# Fitting a nanobody to a KaiB domain

How can a binder cover an oily patch bordered by charges of both signs? Hydrocarbon side chains gain from being buried together, while a charged group pays for losing water unless it finds a partner. That is the problem posed by this helix-and-strand site on a KaiB domain-containing protein from the Patescibacteria group. All structures and binding effects here are computed and would need experimental confirmation.

Target: METPAILTQVILFISKNSIYTEITLREFKTVILELEKSQPFKAEIIDINERPDLAEKYKIEATPTLIIGNKRFIGEPKAEDILRIVQSDTLSLPT

Starting nanobody: QVQLVESGGGLVQAGDSLRLSCAASGRTISDYNMGWFRQALGKEREFVAVIRWVDDSTYYTDSVKGRFTISRDNAKNTVYLQMNSLKPEDTAVYYCARFQYLTSRGYYSEANYDYWGQGTQVTVSS

Folding the sequences together gives this model.
Amino acid sequence: METPAILTQVILFISKNSIYTEITLREFKTVILELEKSQPFKAEIIDINERPDLAEKYKIEATPTLIIGNKRFIGEPKAEDILRIVQSDTLSLPT
Amino acid sequence: QVQLVESGGGLVQAGDSLRLSCAASGRTISDYNMGWFRQALGKEREFVAVIRWVDDSTYYTDSVKGRFTISRDNAKNTVYLQMNSLKPEDTAVYYCARFQYLTSRGYYSEANYDYWGQGTQVTVSS
């Protein structure tokens, strides 16, 4: 039996009323495609206007906000910057 | 809540084509992986096809590759299954379903789909 993979949670909070939503989603798709190469994860997109309860639960005060595991990225995502930080954290772990 | 309604099924002859539609109501499905399953009489429901949200890439069970095409029209909140060169062994109830994750591990497993249509019958006579 294979060792169970670690399931990283990925959540993007957006407002679908924003004129920047298409750009935000494009960057998010890039993050998703790269993360899929290295590890399993569960991903969601949450519109804060549709789910204000989840925005409150996660203490979301601005959109977009991207949560990857224990990291929080507030503001318009840049996939390159996000991936560099997430992958650097992985590389810095003890053997 | 999402409601999925399949249409386009019917009785056809071997070699014919048929296009199934899956219209979603309530919430949009444009941000989800969407799939088709089928269940022949006396058999378990099996995966047919999925289209991925992230890049519109598609995956098919081997028995339908080259004959079936899954597609979507986000403006109409609708997913399609174009079925060409139909065979009697394609006879089944076809179900549209929504995969509960944005990423596709386990899209062959019906347990990972959270909303299902009622099904549409496709019957292919020889």
């Amino acid at each position: 039996m294979e060792t169970p993979a670690i399931l990283t949670q990925v959540i993007l909070f957006i407002s679908k009323n924003s004129i920047y939503t298409e750009i935000t989603l494009r960057e998010f798709k890039t993050v998703i495609l790269e993360l899929e190469k290295s590890q399993p994860f569960k991903a969601e997109i949450i519109d804060i206007n549709e789910r204000p309860d989840l925005a409150e639960k996660y203490k979301i005060e601005a959109t977009p906000t991207l949560i990857i595991g224990n990291k929080r990225f507030i503001g318009e995502p840049k996939a390159e910057d996000i991936l560099r930080i997430v992958q650097s954290d992985t590389l810095s772990l003890p053997t | 809540q999402v409601q999925l309604v399949e249409s386009g099924g019917g009785l056809v002859q071997a070699g014919d084509s048929l296009r199934l539609s899956c219209a979603a109501s309530g919430r949009t499905i444009s941000d989800y992986n969407m799939g088709w399953f089928r269940q022949a009489l006396g058999k378990e429901r099996e995966f047919v096809a999925v289209i991925r949200w992230v890049d519109d890439s598609t995956y098919y069970t081997d028995s339908v590759k080259g004959r079936f095409t899954i597609s979507r029209d986000n403006a109409k909140n609708t997913v399609y299954l174009q079925m060409n060169s139909l065979k009697p062994e394609d006879t089944a109830v076809y179900y549209c379903a929504r995969f509960q994750y944005l990423t596709s591990r386990g899209y062959y497993s019906e347990a990972n789909y959270d909303y299902w249509g009622q099904g549409t019958q496709v019957t292919v006579s020889s």

Numbering runs sequentially along each chain, without an antibody scheme. Initially, the binder's CDR2 loop lays Trp53 and Val54 on a target helix, while its Arg52 forms a salt bridge with target Glu36. In CDR3, Leu102 hydrogen-bonds backbone to backbone with target Ala43. Each round mutates the incumbent, the best design so far, and is compared with it.

## Round 1

Binder Val54 rests against target Lys29, Ile32 and Leu33, and binder Thr103 against target Phe41. What is the predicted binding consequence of valine 54 to tyrosine with threonine 103 to asparagine?

Prediction: Decline. The variant cannot be placed reliably on the target. Tyrosine may be too bulky for valine's spot, but either mutation could be responsible.

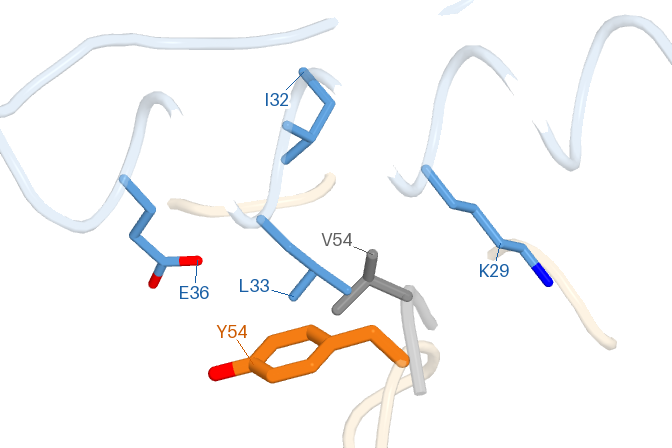
Valine 54 to tyrosine near target Lys29, Ile32, Leu33 and Glu36, with the old side chain gray, the new one orange and target residues blue. Here and below, any dashes link polar atoms that lie close in one sampled model; the text follows the consensus of the predictions, so the two can differ.

## Round 2

Beside binder Val54, Asp55 leans on target Leu33. How does modelled binding shift, if at all, with valine 54 to threonine and aspartate 55 to serine?

Prediction: Sharply downward, again without a dependable pose. Threonine keeps valine's shape but puts a hydroxyl against a greasy surface, a plausible cost that cannot be separated from the serine's effect.

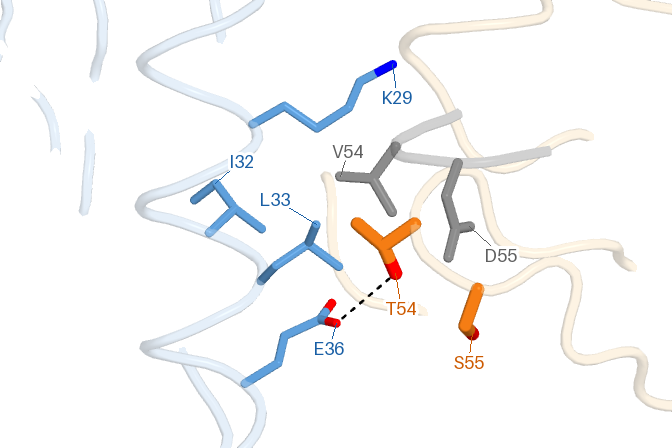
Valine 54 to threonine and aspartate 55 to serine, near target Lys29, Ile32, Leu33 and Glu36.

## Round 3

In CDR1, Asp31 forms a salt bridge with target Lys16, while Phe99 in CDR3 has no lasting target contact. True or false: aspartate 31 to leucine with phenylalanine 99 to arginine changes computed binding very little.

Prediction: False; binding improves greatly, and this becomes the incumbent. Leu31 packs against target Ile45, and binder Trp53, Tyr101 and Leu102 gain contacts with target Leu25, Glu44 and Ile32, respectively. Burying hydrocarbon may be worth more here than the salt bridge. Arg99 makes no lasting contact but could help indirectly.

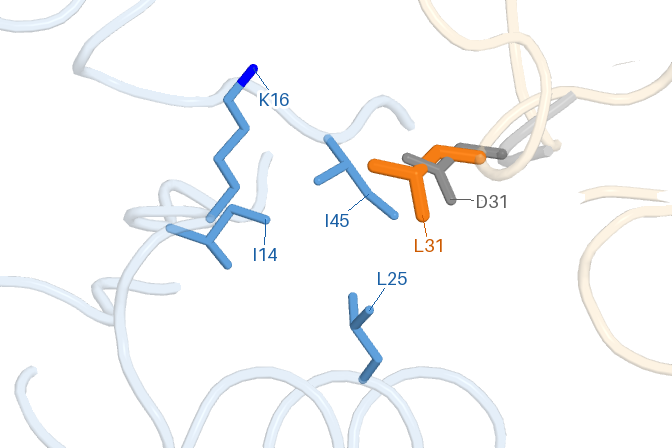
Aspartate 31 to leucine, near target Ile14, Lys16, Leu25 and Ile45.

## Round 4

Binder Leu31 meets target Ile45, Tyr101 lies along target Lys42 and Glu44, and Ser104 grazes target Glu36. Do leucine 31 to tyrosine, tyrosine 101 to phenylalanine and serine 104 to asparagine push predicted affinity up or down?

Prediction: Neither, it seems, so the incumbent stays. Tyr31 also reaches target Ile14, while binder Arg105 leaves target Pro40. Phe101 keeps both contacts, suggesting that the hydroxyl there is dispensable.

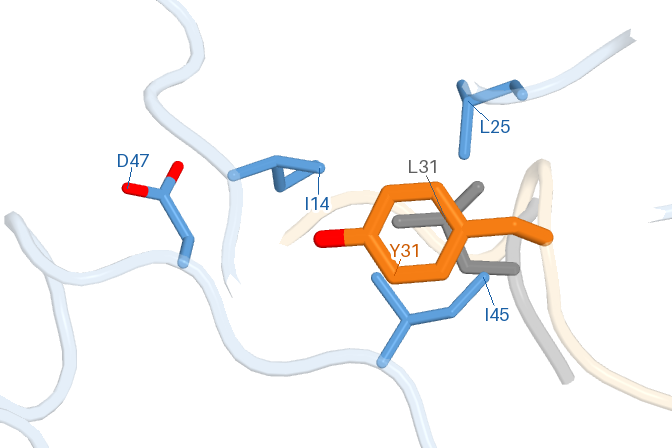
Leucine 31 to tyrosine, near target Ile14, Leu25, Ile45 and Asp47.

## Round 5

The incumbent's Thr103 hydrogen-bonds to the backbone of target Phe41, and its Ser104 brushes target Glu36. Should I prioritize threonine 103 to glycine with serine 104 to leucine?

Prediction: No; expected binding falls steeply. Gly103 loses the hydrogen bond and only skims target Glu36 and Phe41. Leu104 finds no real packing, so it may leave a greasy group exposed.

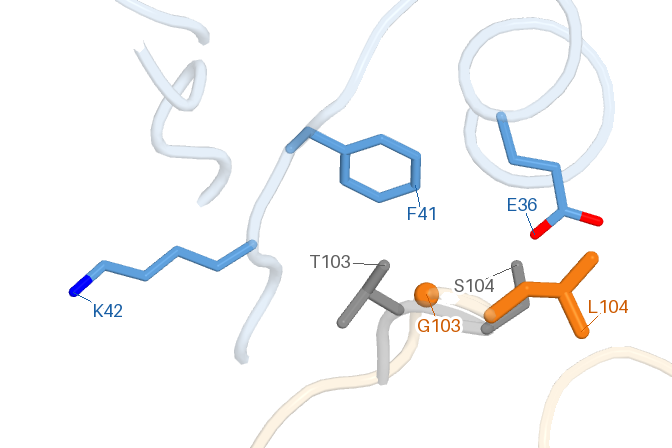
Threonine 103 to glycine and serine 104 to leucine, near target Glu36, Phe41 and Lys42.

## Round 6

Binder Leu31 contacts target Ile45, Val54 the target helix, and Tyr101 target Lys42 and Glu44. Do leucine 31 to phenylalanine, valine 54 to leucine and tyrosine 101 to methionine give better predicted affinity?

Prediction: No, much poorer. Phe31 adds target Ile14 and Leu25, Met101 keeps its partners, and binder Arg98 pairs with target Glu50. However, Leu54 misses target Lys29, and binder Leu102 leaves target Ile32. A poorer fit along the helix may outweigh the gains.

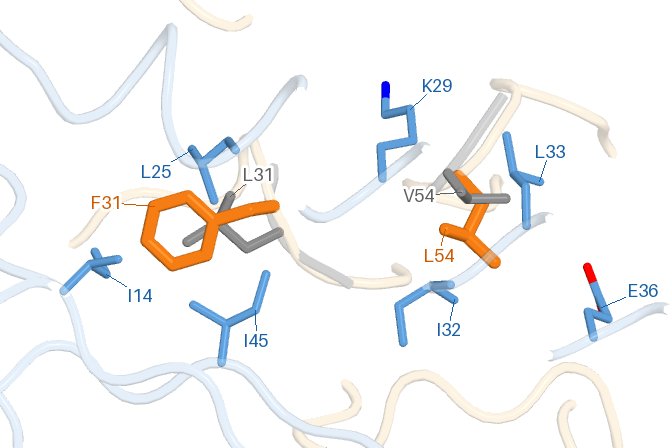
Valine 54 to leucine and leucine 31 to phenylalanine, near target Ile14, Leu25, Lys29, Ile32, Leu33 and Ile45.

## Round 7

Binder Ser30 has no regular partner, while Thr103 bonds to the backbone of target Phe41. What verdict describes the modelled binding change from serine 30 to aspartate with threonine 103 to glycine?

Prediction: None, and the incumbent stays. Asp30 forms a salt bridge with target Lys16, which also hydrogen-bonds to binder Thr28. CDR3 loses the threonine's bond and its packing on target Glu44 and Ile32, so gains and losses may cancel.

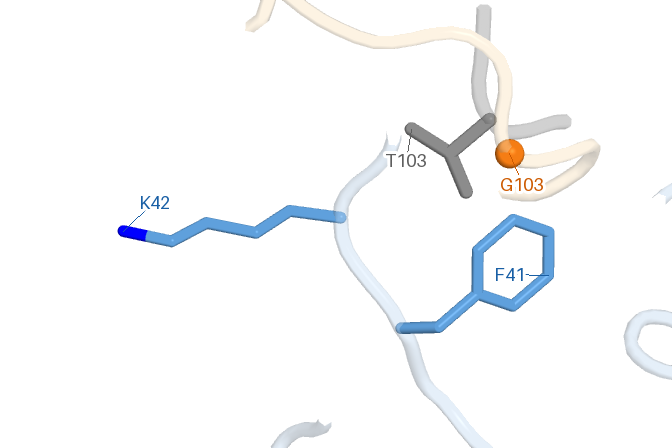
Threonine 103 to glycine, near target Phe41 and Lys42.

## Round 8

Binder Tyr108, like Ser30, makes no sustained target contact, and Thr103 still holds the target backbone. How does computed binding shift with serine 30 to aspartate, threonine 103 to glycine and tyrosine 108 to glycine?

Prediction: Upward, and all three mutations carry forward. Binder Asp30 and Thr28 engage target Lys16, and Thr28 now also hydrogen-bonds to target Glu50, although CDR3 loses packing on target Ile32 and Pro40. Only Gly108 distinguishes this variant from round 7, so it earns the credit in this background. It makes no steady contact and perhaps lets the loops settle differently.

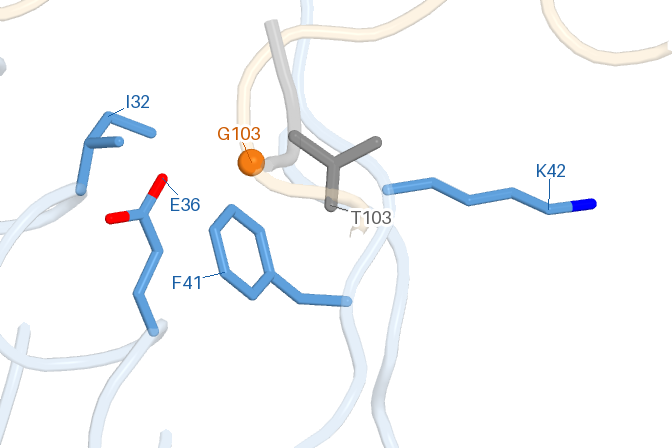
Threonine 103 to glycine, near target Ile32, Glu36, Phe41 and Lys42.

## Round 9

Binder Arg27 lies against target Glu50 and the like-charged Arg51. Binder Thr28 bonds to target Lys16 and Glu50, and Leu31 touches target Lys16, Leu25 and Ile45. True or false: arginine 27 to aspartate, threonine 28 to tryptophan and leucine 31 to tyrosine hardly alter predicted binding.

Prediction: False; binding deteriorates badly. Asp27 just grazes target Lys16, Trp28 packs there without hydrogen bonds, and Tyr31 keeps only target Leu25. Binder Asp30 also loses its salt bridge. Dismantling this polar network probably costs more than removing the repulsion saves.

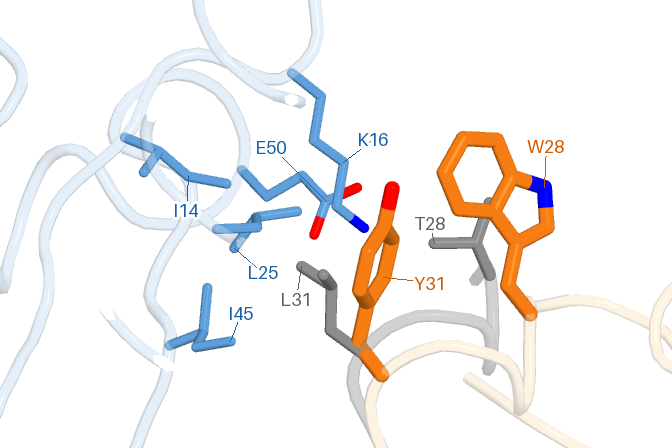
Leucine 31 to tyrosine and threonine 28 to tryptophan, near target Ile14, Lys16, Leu25, Ile45 and Glu50.

## Round 10

Binder Asp30 pairs with target Lys16, while Gly103 and Ser104 lightly touch target Phe41. Would aspartate 30 to serine, glycine 103 to threonine and serine 104 to phenylalanine move expected affinity up or down?

Prediction: Down. Thr103 packs against target Phe41 and Lys42, but Phe104 merely brushes target Glu36. The salt bridge disappears along with binder Thr28's hydrogen bonds, suggesting that Asp30 helps organize CDR1.

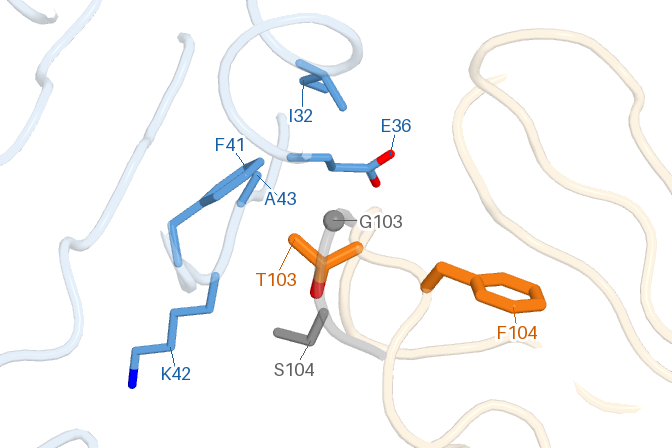
Glycine 103 to threonine and serine 104 to phenylalanine, near target Glu36, Phe41 and Lys42.

## Round 11

Binder Arg27 rests on target Glu50 and Arg51, while Asp55 and Tyr107 skim target Leu33 and Glu36, respectively. Is arginine 27 to leucine with aspartate 55 to asparagine and tyrosine 107 to phenylalanine worth prioritizing?

Prediction: No; modelled binding falls. Leu27 scarcely reaches target Glu50, Asn55 remains marginal, and Phe107 loses touch. Binder Tyr32, Arg98 and Leu102 gain contacts, but Leu31 leaves target Ile45. Arg27 may be useful despite its positive neighbor.

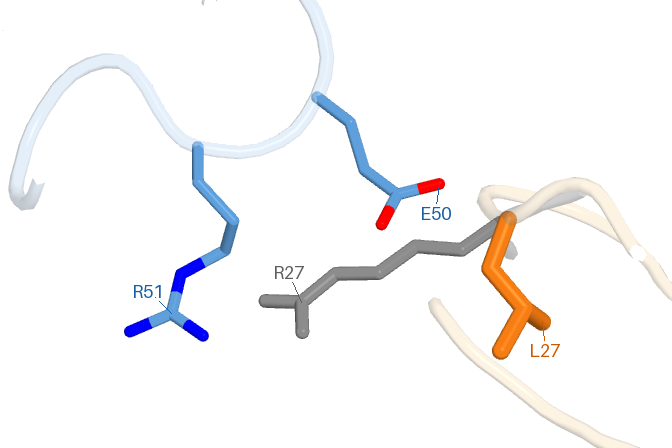
Arginine 27 to leucine, near target Glu50 and Arg51.

## Round 12

Binder Asp55 grazes target Leu33, and Tyr101 lies against target Lys42. Does aspartate 55 to methionine with tyrosine 101 to leucine beat the incumbent's predicted affinity?

Prediction: No, it is far poorer, and no trustworthy pose emerges. A flat ring may suit the lysine's hydrocarbon stem better than leucine does, though Met55 could share the blame.

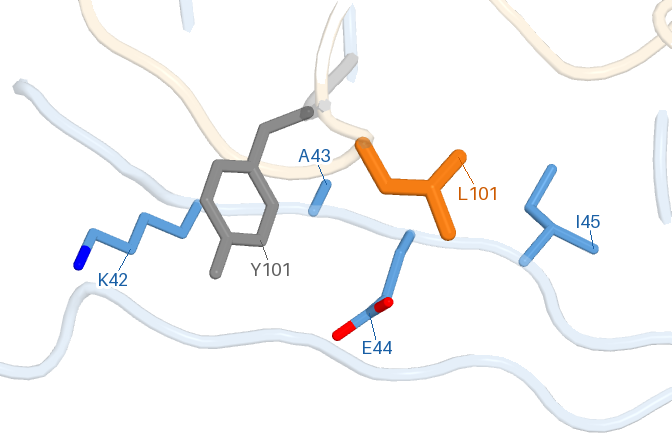
Tyrosine 101 to leucine, laid onto the earlier design's pose near target Lys42, Ala43, Glu44 and Ile45.

## Round 13

Binder Asp30 pairs with target Lys16, Gly103 skims target Glu36 and Phe41, and Gly108 has no steady partner. What happens to computed binding with aspartate 30 to serine, glycine 103 to threonine and glycine 108 to arginine?

Prediction: Decline. Thr103 packs on target Phe41 and Lys42, while Arg108 finds no partner. As in round 10, the salt bridge and binder Thr28's bonds to target Glu50 vanish, again pointing to CDR1.

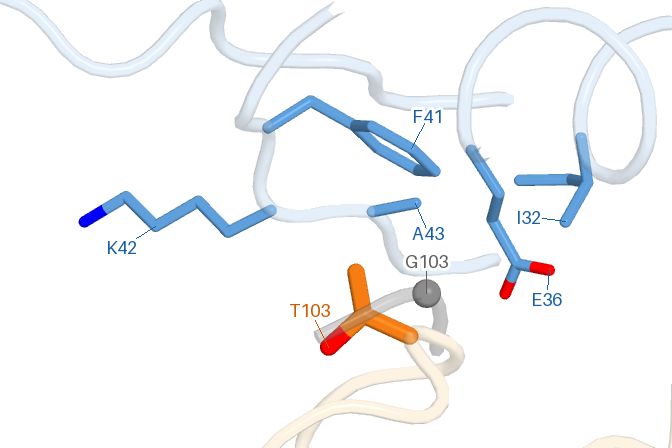
Glycine 103 to threonine, near target Ile32, Glu36, Phe41 and Lys42.

## Round 14

Binder Leu31 sits among target Lys16, Leu25 and Ile45, and Gly103 brushes target Glu36 and Phe41. Which way, if any, does predicted binding shift with leucine 31 to tyrosine and glycine 103 to asparagine?

Prediction: Downward. Tyr31 contacts target Ile14 and Ile45, and Asn103 packs on target Phe41, but binder Asp30's salt bridge and Thr28's side-chain hydrogen bonds disappear. Tyrosine seemed tolerable in round 4, before this network existed, and may now disturb it.

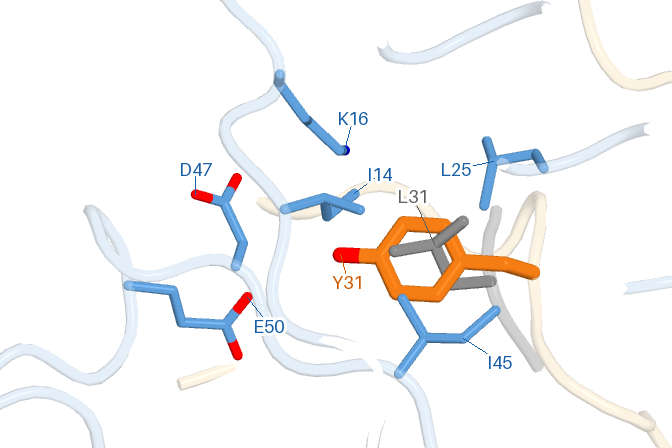
Leucine 31 to tyrosine, near target Ile14, Lys16, Leu25, Ile45 and Glu50.

## Round 15

Binder Val54 covers target Lys29, Ile32 and Leu33, and Tyr101 meets target Lys42. True or false: valine 54 to alanine with tyrosine 101 to glutamate leaves modelled binding nearly unchanged.

Prediction: False; binding deteriorates greatly. Ala54 no longer reaches target Lys29. Glu101 still packs on target Lys42 and bonds to the backbone of target Ala43, while binder Gln100 bonds to target Glu44. These polar gains apparently cannot replace the hydrocarbon removed.

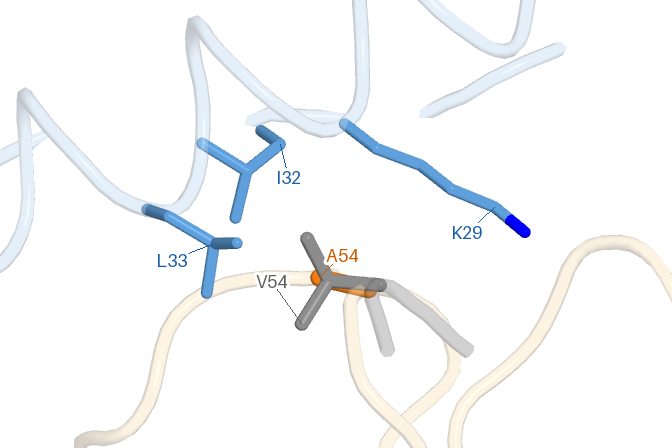
Valine 54 to alanine, near target Lys29, Ile32 and Leu33.

## Round 16

Binder Val54 sits on the target helix, and Ser104 just touches target Phe41. Do valine 54 to isoleucine and serine 104 to aspartate raise or lower expected affinity?

Prediction: They lower it greatly. Ile54 keeps all of valine's partners, so the local contacts do not explain the drop. Asp104 may be repelled by nearby target Glu36. Farther away, binder Arg27 leaves target Arg51, and binder Thr28 loses its bond to target Lys16.

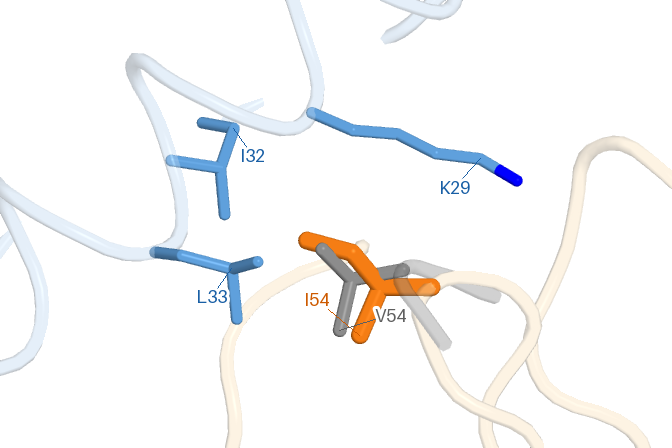
Valine 54 to isoleucine, near target Lys29, Ile32 and Leu33.

## What this target wants

The best design comes from round 8, with a confidently modelled interface and much better predicted binding than the start. It carries Asp30, Leu31, Arg99, Gly103 and Gly108.

Final nanobody: QVQLVESGGGLVQAGDSLRLSCAASGRTIDLYNMGWFRQALGKEREFVAVIRWVDDSTYYTDSVKGRFTISRDNAKNTVYLQMNSLKPEDTAVYYCARRQYLGSRGYGSEANYDYWGQGTQVTVSS

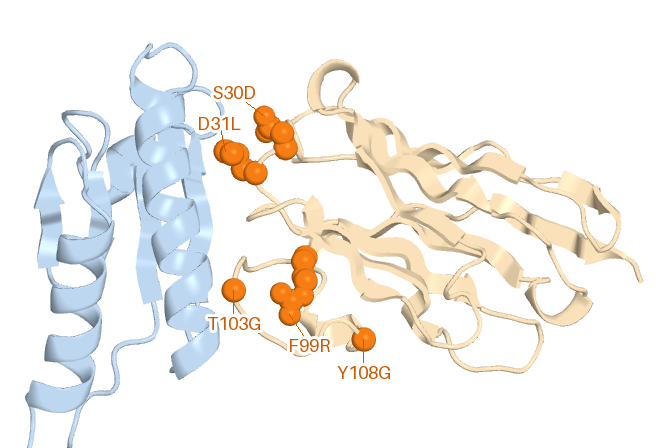
The final complex, with the target pale blue, the binder pale orange and side chains that differ from the start as orange spheres.

The predictions favor a hydrophobic center: binder Leu31 against target Leu25 and Ile45, Trp53 across those residues and target Phe28, and compact Val54 on the helix. Binder Leu102 pairs with the target strand at Ala43, and an aromatic ring at binder position 101 seems to suit target Lys42. Trp53, Leu102 and Arg52 are never mutated, so their importance is inferred from contacts.

At the rim, the predictions favor matched polar groups: binder Asp30 for target Lys16, a small hydroxyl-bearing Thr28 for target Lys16 and Glu50, and Arg52 for target Glu36, with Arg27 left in place. Glycine is preferred to tyrosine at binder position 108, at least alongside Asp30 and Gly103.

They discourage replacing binder Val54, putting a ring at position 31 once the CDR1 network has formed, and placing large greasy or acidic groups at position 104. Since those mutations always come with others, each warning is provisional.